User: How does this nanobody sit on its target, a bacterial WYL domain-containing protein?

Target: MIVETPLKFVYKNWKNETKERTVVPIGVWHGKTEFHPEEQWFLKARDLEKGEERDFALLDIQKFVKA

Starting nanobody: DVQLVESGGGLVQPGGSLRLSCAASGFISSIKAMGWFRQAPGKEREFIGAIILPGGRTFYAVSVKGRFTISRDNSKNTLYLQMNSLRPEDTAVYYCAAGRRSSTTGRVIRYWGQGTLVTVSS

Backbone model:
């Protein structure tokens, strides 16, 4: 198993709450999710804090943070 | 209110290189991400890669990773796609795309260029 370098960014969720996320990137795709019914770009990544895979809308990433 | 114009397409031999440009104009200060898609005849539009404009981080589809590079020139509001090691299967119409959220509704607003044809053939 190859582990990608962790990526850290400030993310704005659907409730307009912003929070720093630390993730291991898996890939980028274009489509829809249950939380984002409109087609857009997503970062699929494993959220290291939650221990699960998540899809982050690229348009909601506010800035990248140095790890 | 955003216009995207692609250029740089053409005929190239297998193994060759080509750089596409996408000039953005209009209300571009609200754009958060830009990217490239392609569509070959009779196929669905395929995602190639994207750049997140805050911070400039780039991401690529597996099919082009290591061969294609996205960059941008902020002074000219131009997005580039450098394509190296081109193969016949890269033949397609290439589209520039941009995205933002509406400040009033939160909906995704997407903009597309008209496309530029790339043909990879002997």
């Amino acid at each position: 198993m190859i582990v990608e370098t962790p990526l850290k960014f400030v993310y704005k969720n659907w409730k307009n709450e912003t929070k720093e996320r630390t993730v291991v990137p898996i890939g980028v795709w274009h489509g829809k999710t249950e939380f984002h019914p409109e087609e857009q770009w997503f970062l699929k990544a494993r959220d290291l804090e939650k221990g699960e895979e998540r899809d982050f809308a690229l348009l909601d990433i506010q800035k990248f943070v140095k790890a | 209110d955003v216009q995207l114009v692609e250029s740089g397409g053409g005929l190239v031999q297998p193994g060759g290189s080509l750089r596409l440009s996408c000039a953005a104009s209009g209300f571009i200060s609200s754009i958060k991400a830009m990217g490239w898609f392609r569509q070959a005849p009779g196929k669905e539009r395929e995602f190639i890669g994207a750049i997140i404009l805050p911070g400039g981080r780039t991401f690529y589809a597996v099919s082009v990773k290591g061969r294609f590079t996205i960059s941008r020139d902020n002074s000219k509001n131009t997005l580039y796609l450098q394509m190296n090691s081109l193969r016949p299967e890269d033949t397609a119409v290439y589209y520039c795309a941009a995205g933002r959220r509406s400040s009033t509704t939160g909906r995704v607003i997407r903009y597309w260029g008209q496309g530029t044809l790339v043909t990879v053939s002997s």

Reply: Every structure and binding effect here is predicted, and none is measured. Numbering runs sequentially along each chain, without an antibody scheme.

The binder's Ala33, Phe37, Phe47, Ala50 and Ala97 gather around Trp41 on a target strand. CDR2 covers the target's hydrophobic Val28, Leu43, Leu58 and Phe64, while CDR3 meets its Gln40, Leu59 and acidic Glu38, Glu39 and Asp60.

User: Keep, cut or indifferent: the binder's phenylalanine 59 to methionine, alanine 98 to leucine, arginine 101 to aspartate and arginine 110 to tyrosine?

Reply: Cut; predicted binding worsens, and the candidate has no reliable placement. The two CDR3 arginines form salt bridges with target Asp60 and Glu39, so losing them may hurt, but no substitution can be singled out.

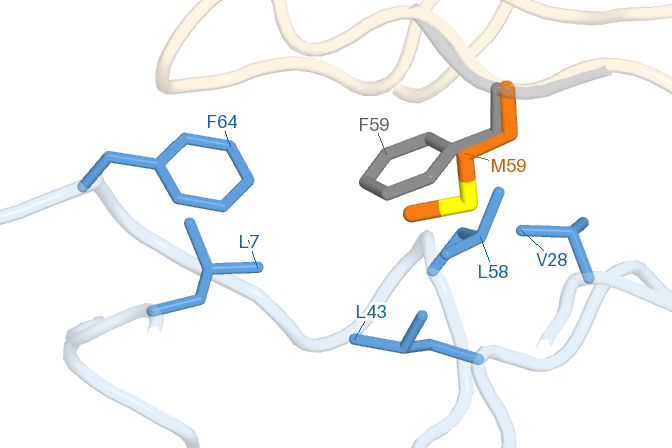
Phenylalanine 59 to methionine overlaid on the earlier pose, with the old side chain gray, the new orange, and target residues including Val28 and Leu43 blue. Only one of the repeated predictions is pictured each time, with dashes for its possible hydrogen bonds; the text counts only contacts that most of the models share.

User: Is a candidate with alanine 33 to phenylalanine, proline 54 to serine, phenylalanine 59 to leucine and valine 108 to tryptophan predicted to strengthen or weaken binding?

Reply: Predicted to weaken it. CDR1's Ala33 lies against target Trp41, and CDR3's Val108 against target Glu38, Gln40 and Leu59. Large rings might crowd both sites, though the pose is uncertain and the substitutions come together.

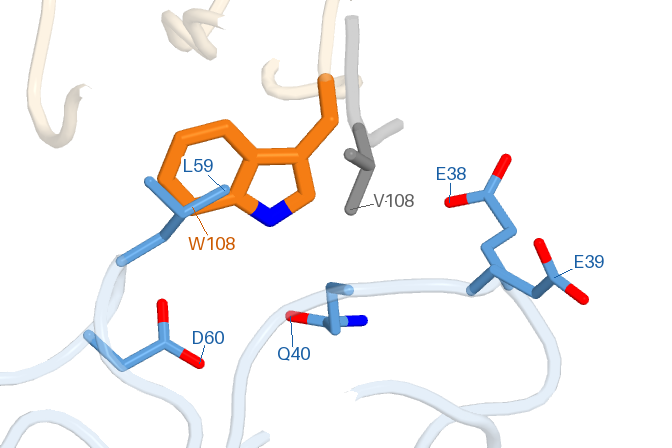
Valine 108 to tryptophan overlaid on the earlier pose, beside target Glu38, Gln40 and Leu59.

User: What happens if we go with phenylalanine 59 to valine alone?

Reply: Predicted binding gets weaker. This CDR2 ring rests on target Val28 and Leu43. Valine is probably too short to cover that patch, although its own contacts cannot be assigned.

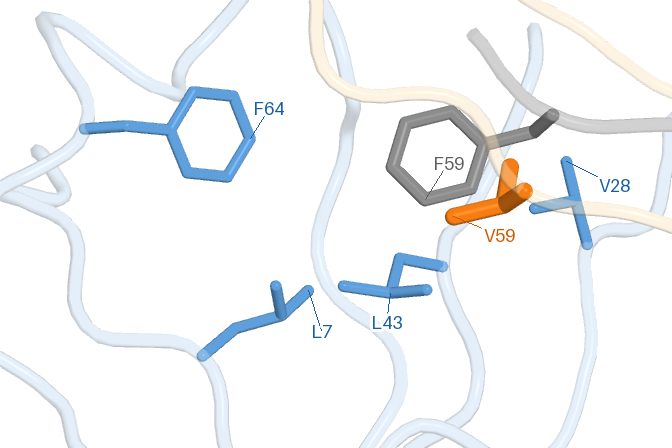
Phenylalanine 59 to valine, with target Leu7, Val28, Leu43 and Phe64.

User: Would glycine 35 to alanine, arginine 57 to glutamine, arginine 107 to isoleucine and arginine 110 to lysine strengthen the grip?

Reply: No, the modelled grip weakens. The arginines meet target Phe64, Glu38 and Glu39 respectively, and Gly35 grazes target Trp41. Without a dependable new pose, the cause stays open.

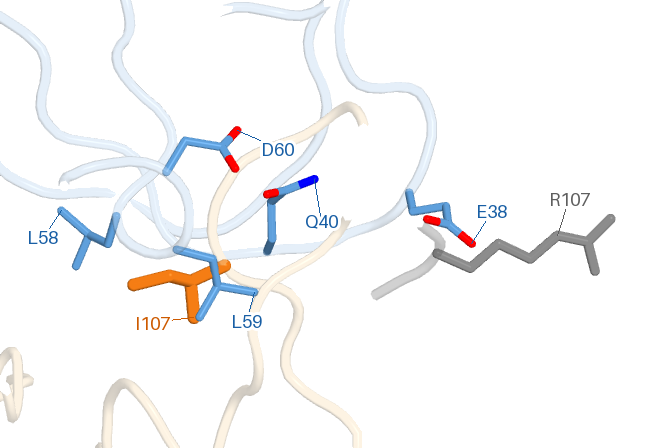
Arginine 107 to isoleucine overlaid on the earlier pose, near target Glu38 and Gln40.

User: What happens when the binder carries isoleucine 52 to leucine?

Reply: Predicted binding stays about level, so the starting design remains the incumbent. CDR2's Ile52 touches target Leu58 and Phe64. The similarly hydrophobic leucine may do likewise, but its placement is unsure.

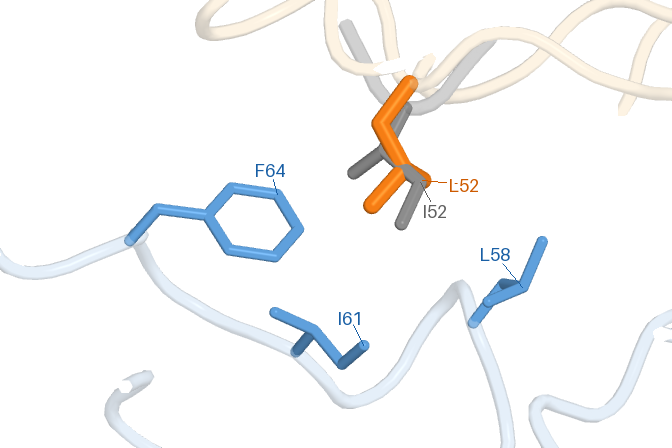
Isoleucine 52 to leucine, with target Leu58, Ile61 and Phe64.

User: Give me a call on arginine 101 to asparagine: keep, cut or indifferent?

Reply: Cut; computed binding worsens. Arg101 pairs with the target's Asp60, hydrogen-bonds to its Gln40 and leans on its Leu59. Short, neutral asparagine cannot make that salt bridge, a plausible cause, though the new geometry is unresolved.

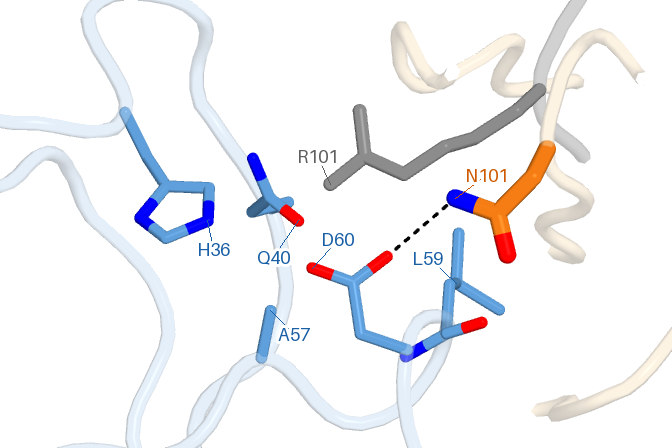
Arginine 101 to asparagine, with target Gln40, Leu59 and Asp60.

User: Is glycine 99 to leucine predicted to strengthen or weaken binding?

Reply: Predicted to strengthen it greatly, and this candidate becomes the incumbent. Glycine in this CDR3 position hardly reaches target Trp41 and Leu59, whereas leucine nestles against both, probably filling a hydrophobic gap. Elsewhere, binder Lys32 gains hydrogen bonds to the backbone of target Leu59 and Ile61, and binder Phe47 reaches target Trp29. Binder Arg101 loses its hydrogen bond to target Gln40.

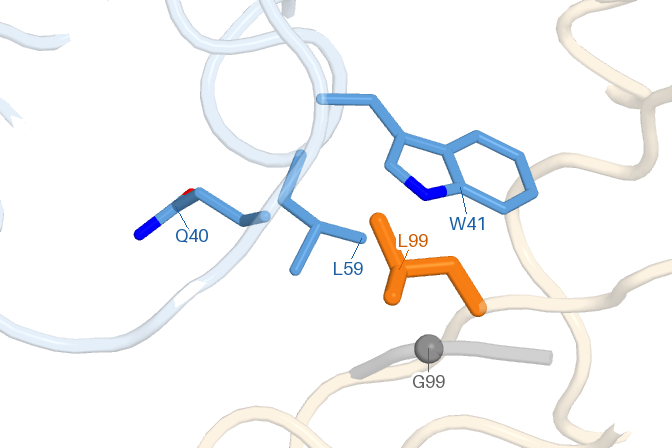
Glycine 99 to leucine, with target Gln40, Trp41 and Leu59.

User: What if we go with glycine 35 to methionine?

Reply: Predicted binding gets much weaker. Gly35 in CDR1 only skims target Trp41, but light contact need not mean spare room. Methionine may crowd the site, although no trustworthy pose confirms that.

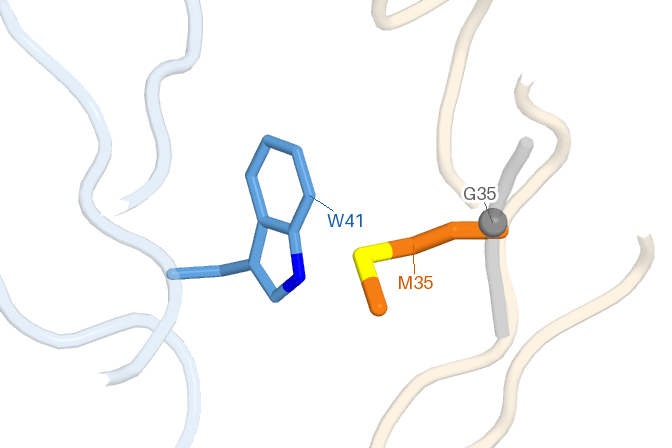
Glycine 35 to methionine, beside target Trp41.

User: Would isoleucine 52 to leucine strengthen this incumbent's grip?

Reply: No, predicted binding stays roughly where it is, so isoleucine remains. Both side chains contact target Leu58, Ile61 and Phe64, suggesting that either shape suits the patch. Binder Phe59 loses contact with target Pro25 at no evident cost.

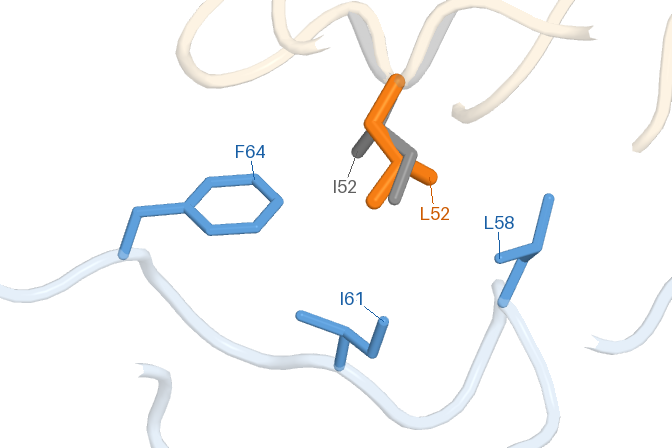
Isoleucine 52 to leucine, among target Leu58, Ile61 and Phe64.

User: What happens when the binder carries arginine 110 to glutamate?

Reply: Binding is expected to improve, making this the incumbent. Before the substitution, Arg110 in CDR3 hydrogen-bonds to the backbone of target Glu39, without its original salt bridge. Glutamate instead hydrogen-bonds to target His30 and Trp41 and lies against the histidine. Both rings can donate hydrogen bonds to a carboxylate. That may outweigh the nearby negative charge of target Glu39 and the contact lost between binder Phe59 and target Val28.

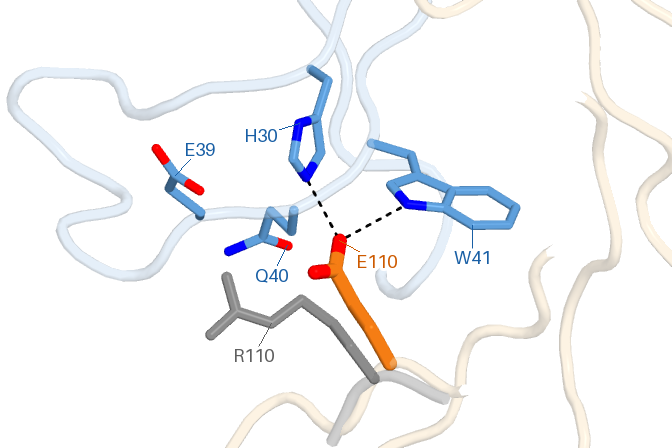
Arginine 110 to glutamate, with target His30, Glu39 and Trp41.

User: Keep, cut or indifferent on proline 54 to isoleucine?

Reply: Indifferent; predicted binding is flat, and proline stays. Either residue in this CDR2 position merely brushes target Phe64, so the interface changes little.

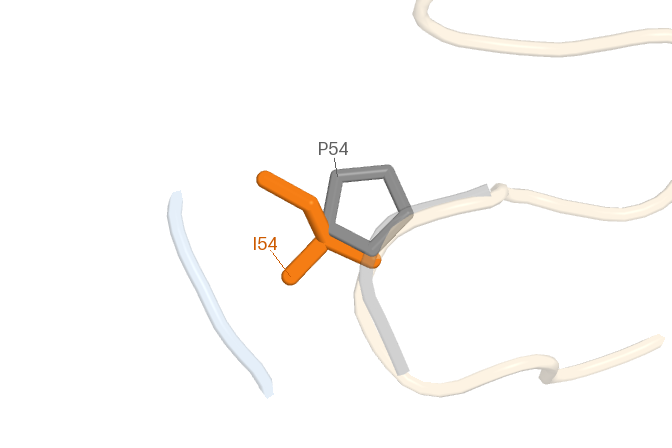
Proline 54 to isoleucine, with no target residue close enough to draw.

User: Do glycine 35 to alanine, arginine 57 to glycine, phenylalanine 59 to isoleucine and arginine 100 to isoleucine together strengthen or weaken binding?

Reply: They are predicted to weaken it sharply. In the incumbent, Arg57 and Phe59 both cover target Leu7 and Phe64, and the ring also reaches target Pro25 and Leu43. Smaller residues may uncover that surface. However, the candidate cannot be placed reliably, and the lightly contacting positions 35 and 100 could contribute.

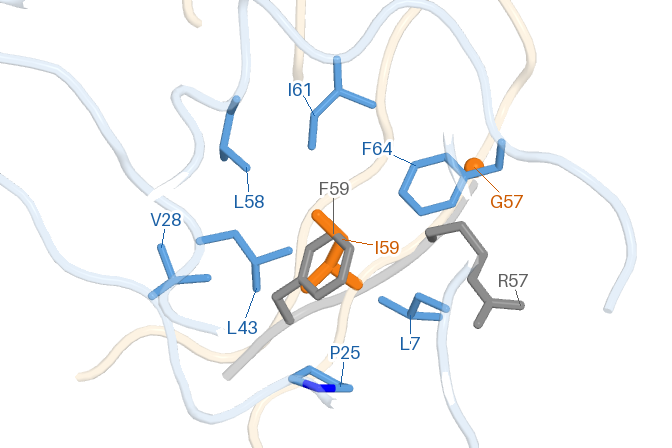
Phenylalanine 59 to isoleucine and arginine 57 to glycine, with target Leu7, Pro25, Leu43 and Phe64.

User: What happens with arginine 57 to phenylalanine, leucine 99 to phenylalanine, arginine 107 to lysine and valine 108 to leucine?

Reply: Computed binding gets far weaker, leaving the pose in doubt. The incumbent's Leu99 fits against target Trp41 and Leu59, while its Arg107 and Val108 hold target Glu38 through a salt bridge and a backbone hydrogen bond. Extra bulk may disturb this fit, but the substitutions cannot be judged separately.

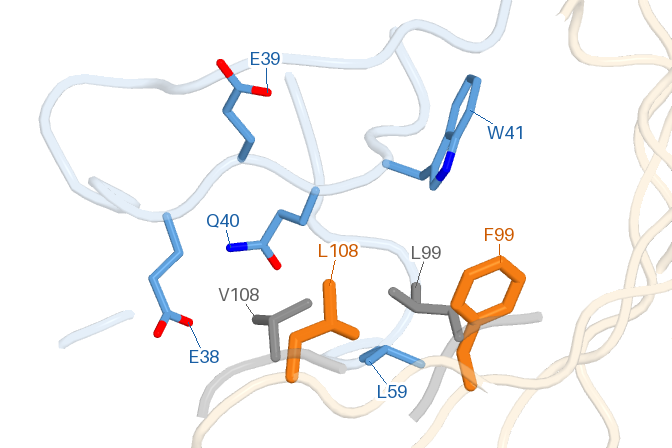
Valine 108 to leucine and leucine 99 to phenylalanine, with target Glu38, Trp41 and Leu59.

User: Would lysine 32 to asparagine, isoleucine 52 to leucine, proline 54 to isoleucine and arginine 57 to lysine strengthen the grip?

Reply: Yes, predicted binding strengthens, and all four enter the incumbent. In CDR1, Asn32 still touches target Leu59 but gives up lysine's hydrogen bonds to the target backbone. In CDR2, Leu52 adds target Ile61, Ile54 meets target Gln62, Lys57 retains target Leu7 and Phe64, and the unchanged Phe59 gains target Leu58. Broader packing may explain the gain, yet the substitutions at 52 and 54 are each neutral alone, and none of the four earns individual credit.

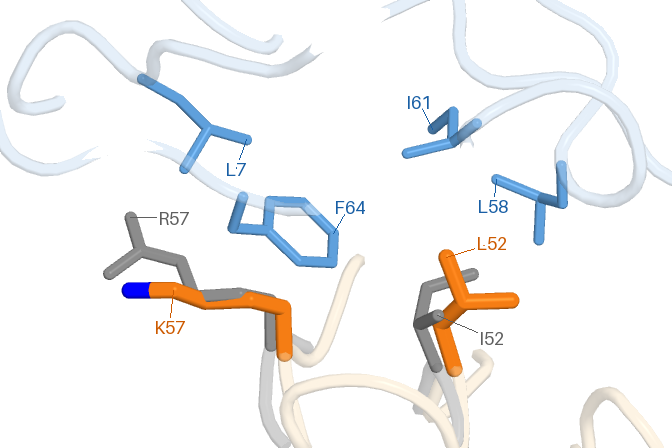
Isoleucine 52 to leucine and arginine 57 to lysine, with target Leu7, Leu58, Ile61 and Phe64.

User: What happens when the binder carries alanine 98 to lysine?

Reply: Binding is expected to deteriorate, so alanine stays. Both residues at this CDR3 position make only glancing contact with target Trp41, so the contacts do not explain the loss.

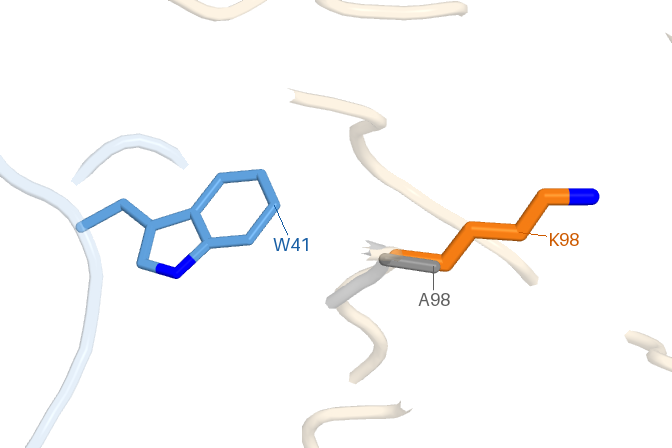
Alanine 98 to lysine, near target Trp41.

User: What is your call on lysine 57 to threonine, phenylalanine 59 to methionine, valine 108 to arginine and glutamate 110 to tyrosine?

Reply: Cut; predicted binding worsens greatly. The candidate replaces the side chains covering target Leu7 and Phe64, the valine beside target Gln40, and the carboxylate bonded to target His30 and Trp41. Any of these might matter, and no credible pose distinguishes them.

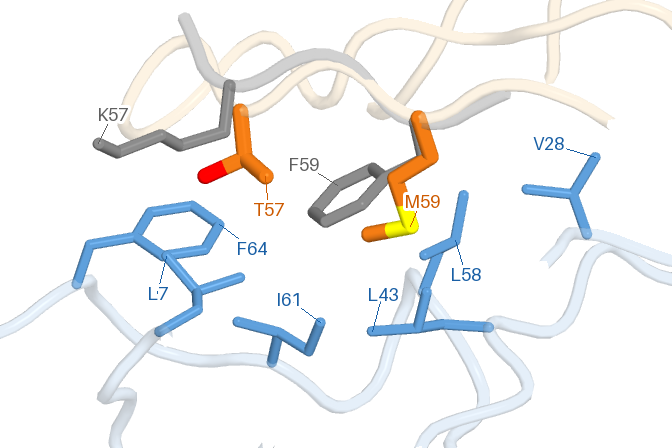
Phenylalanine 59 to methionine and lysine 57 to threonine overlaid on the earlier pose, with target Leu7, Leu43, Leu58 and Phe64.

User: Which design comes out best?

Reply: The incumbent carrying Asn32, Leu52, Ile54, Lys57, Leu99 and Glu110. It is predicted to bind far better than the start, with a confidently modelled interface.

Final nanobody: DVQLVESGGGLVQPGGSLRLSCAASGFISSINAMGWFRQAPGKEREFIGAILLIGGKTFYAVSVKGRFTISRDNSKNTLYLQMNSLRPEDTAVYYCAALRRSSTTGRVIEYWGQGTLVTVSS

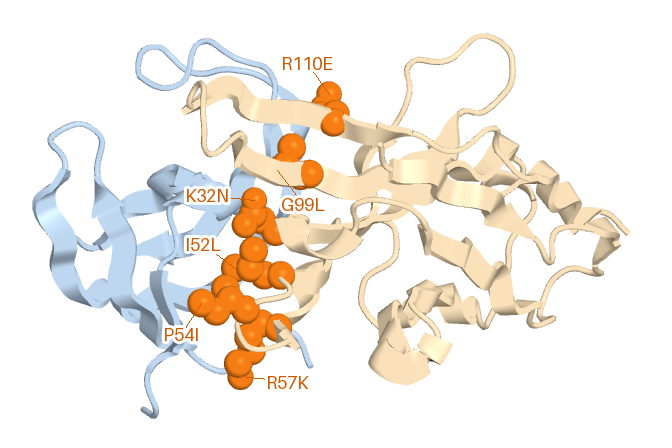
The whole final complex, with the target pale blue, the binder pale orange, and side chains that differ from the start as orange spheres.

User: What does this target want from a binder?

Reply: The predictions favor a hydrophobic enclosure for target Trp41, formed by the binder's Phe37, Phe47, alanines at 33, 50 and 97, and Leu99, with Glu110 accepting hydrogen bonds from target His30 and Trp41. They also favor keeping the binder's aromatic Phe59 over the target's hydrophobic patch, isoleucine or leucine at 52, and Arg101 opposite target Asp60.

They disfavor methionine at binder position 35, valine at 59, lysine at 98 and asparagine at 101. Enlarging binder Val108 or Leu99 also looks risky, though that evidence comes only from combined substitutions.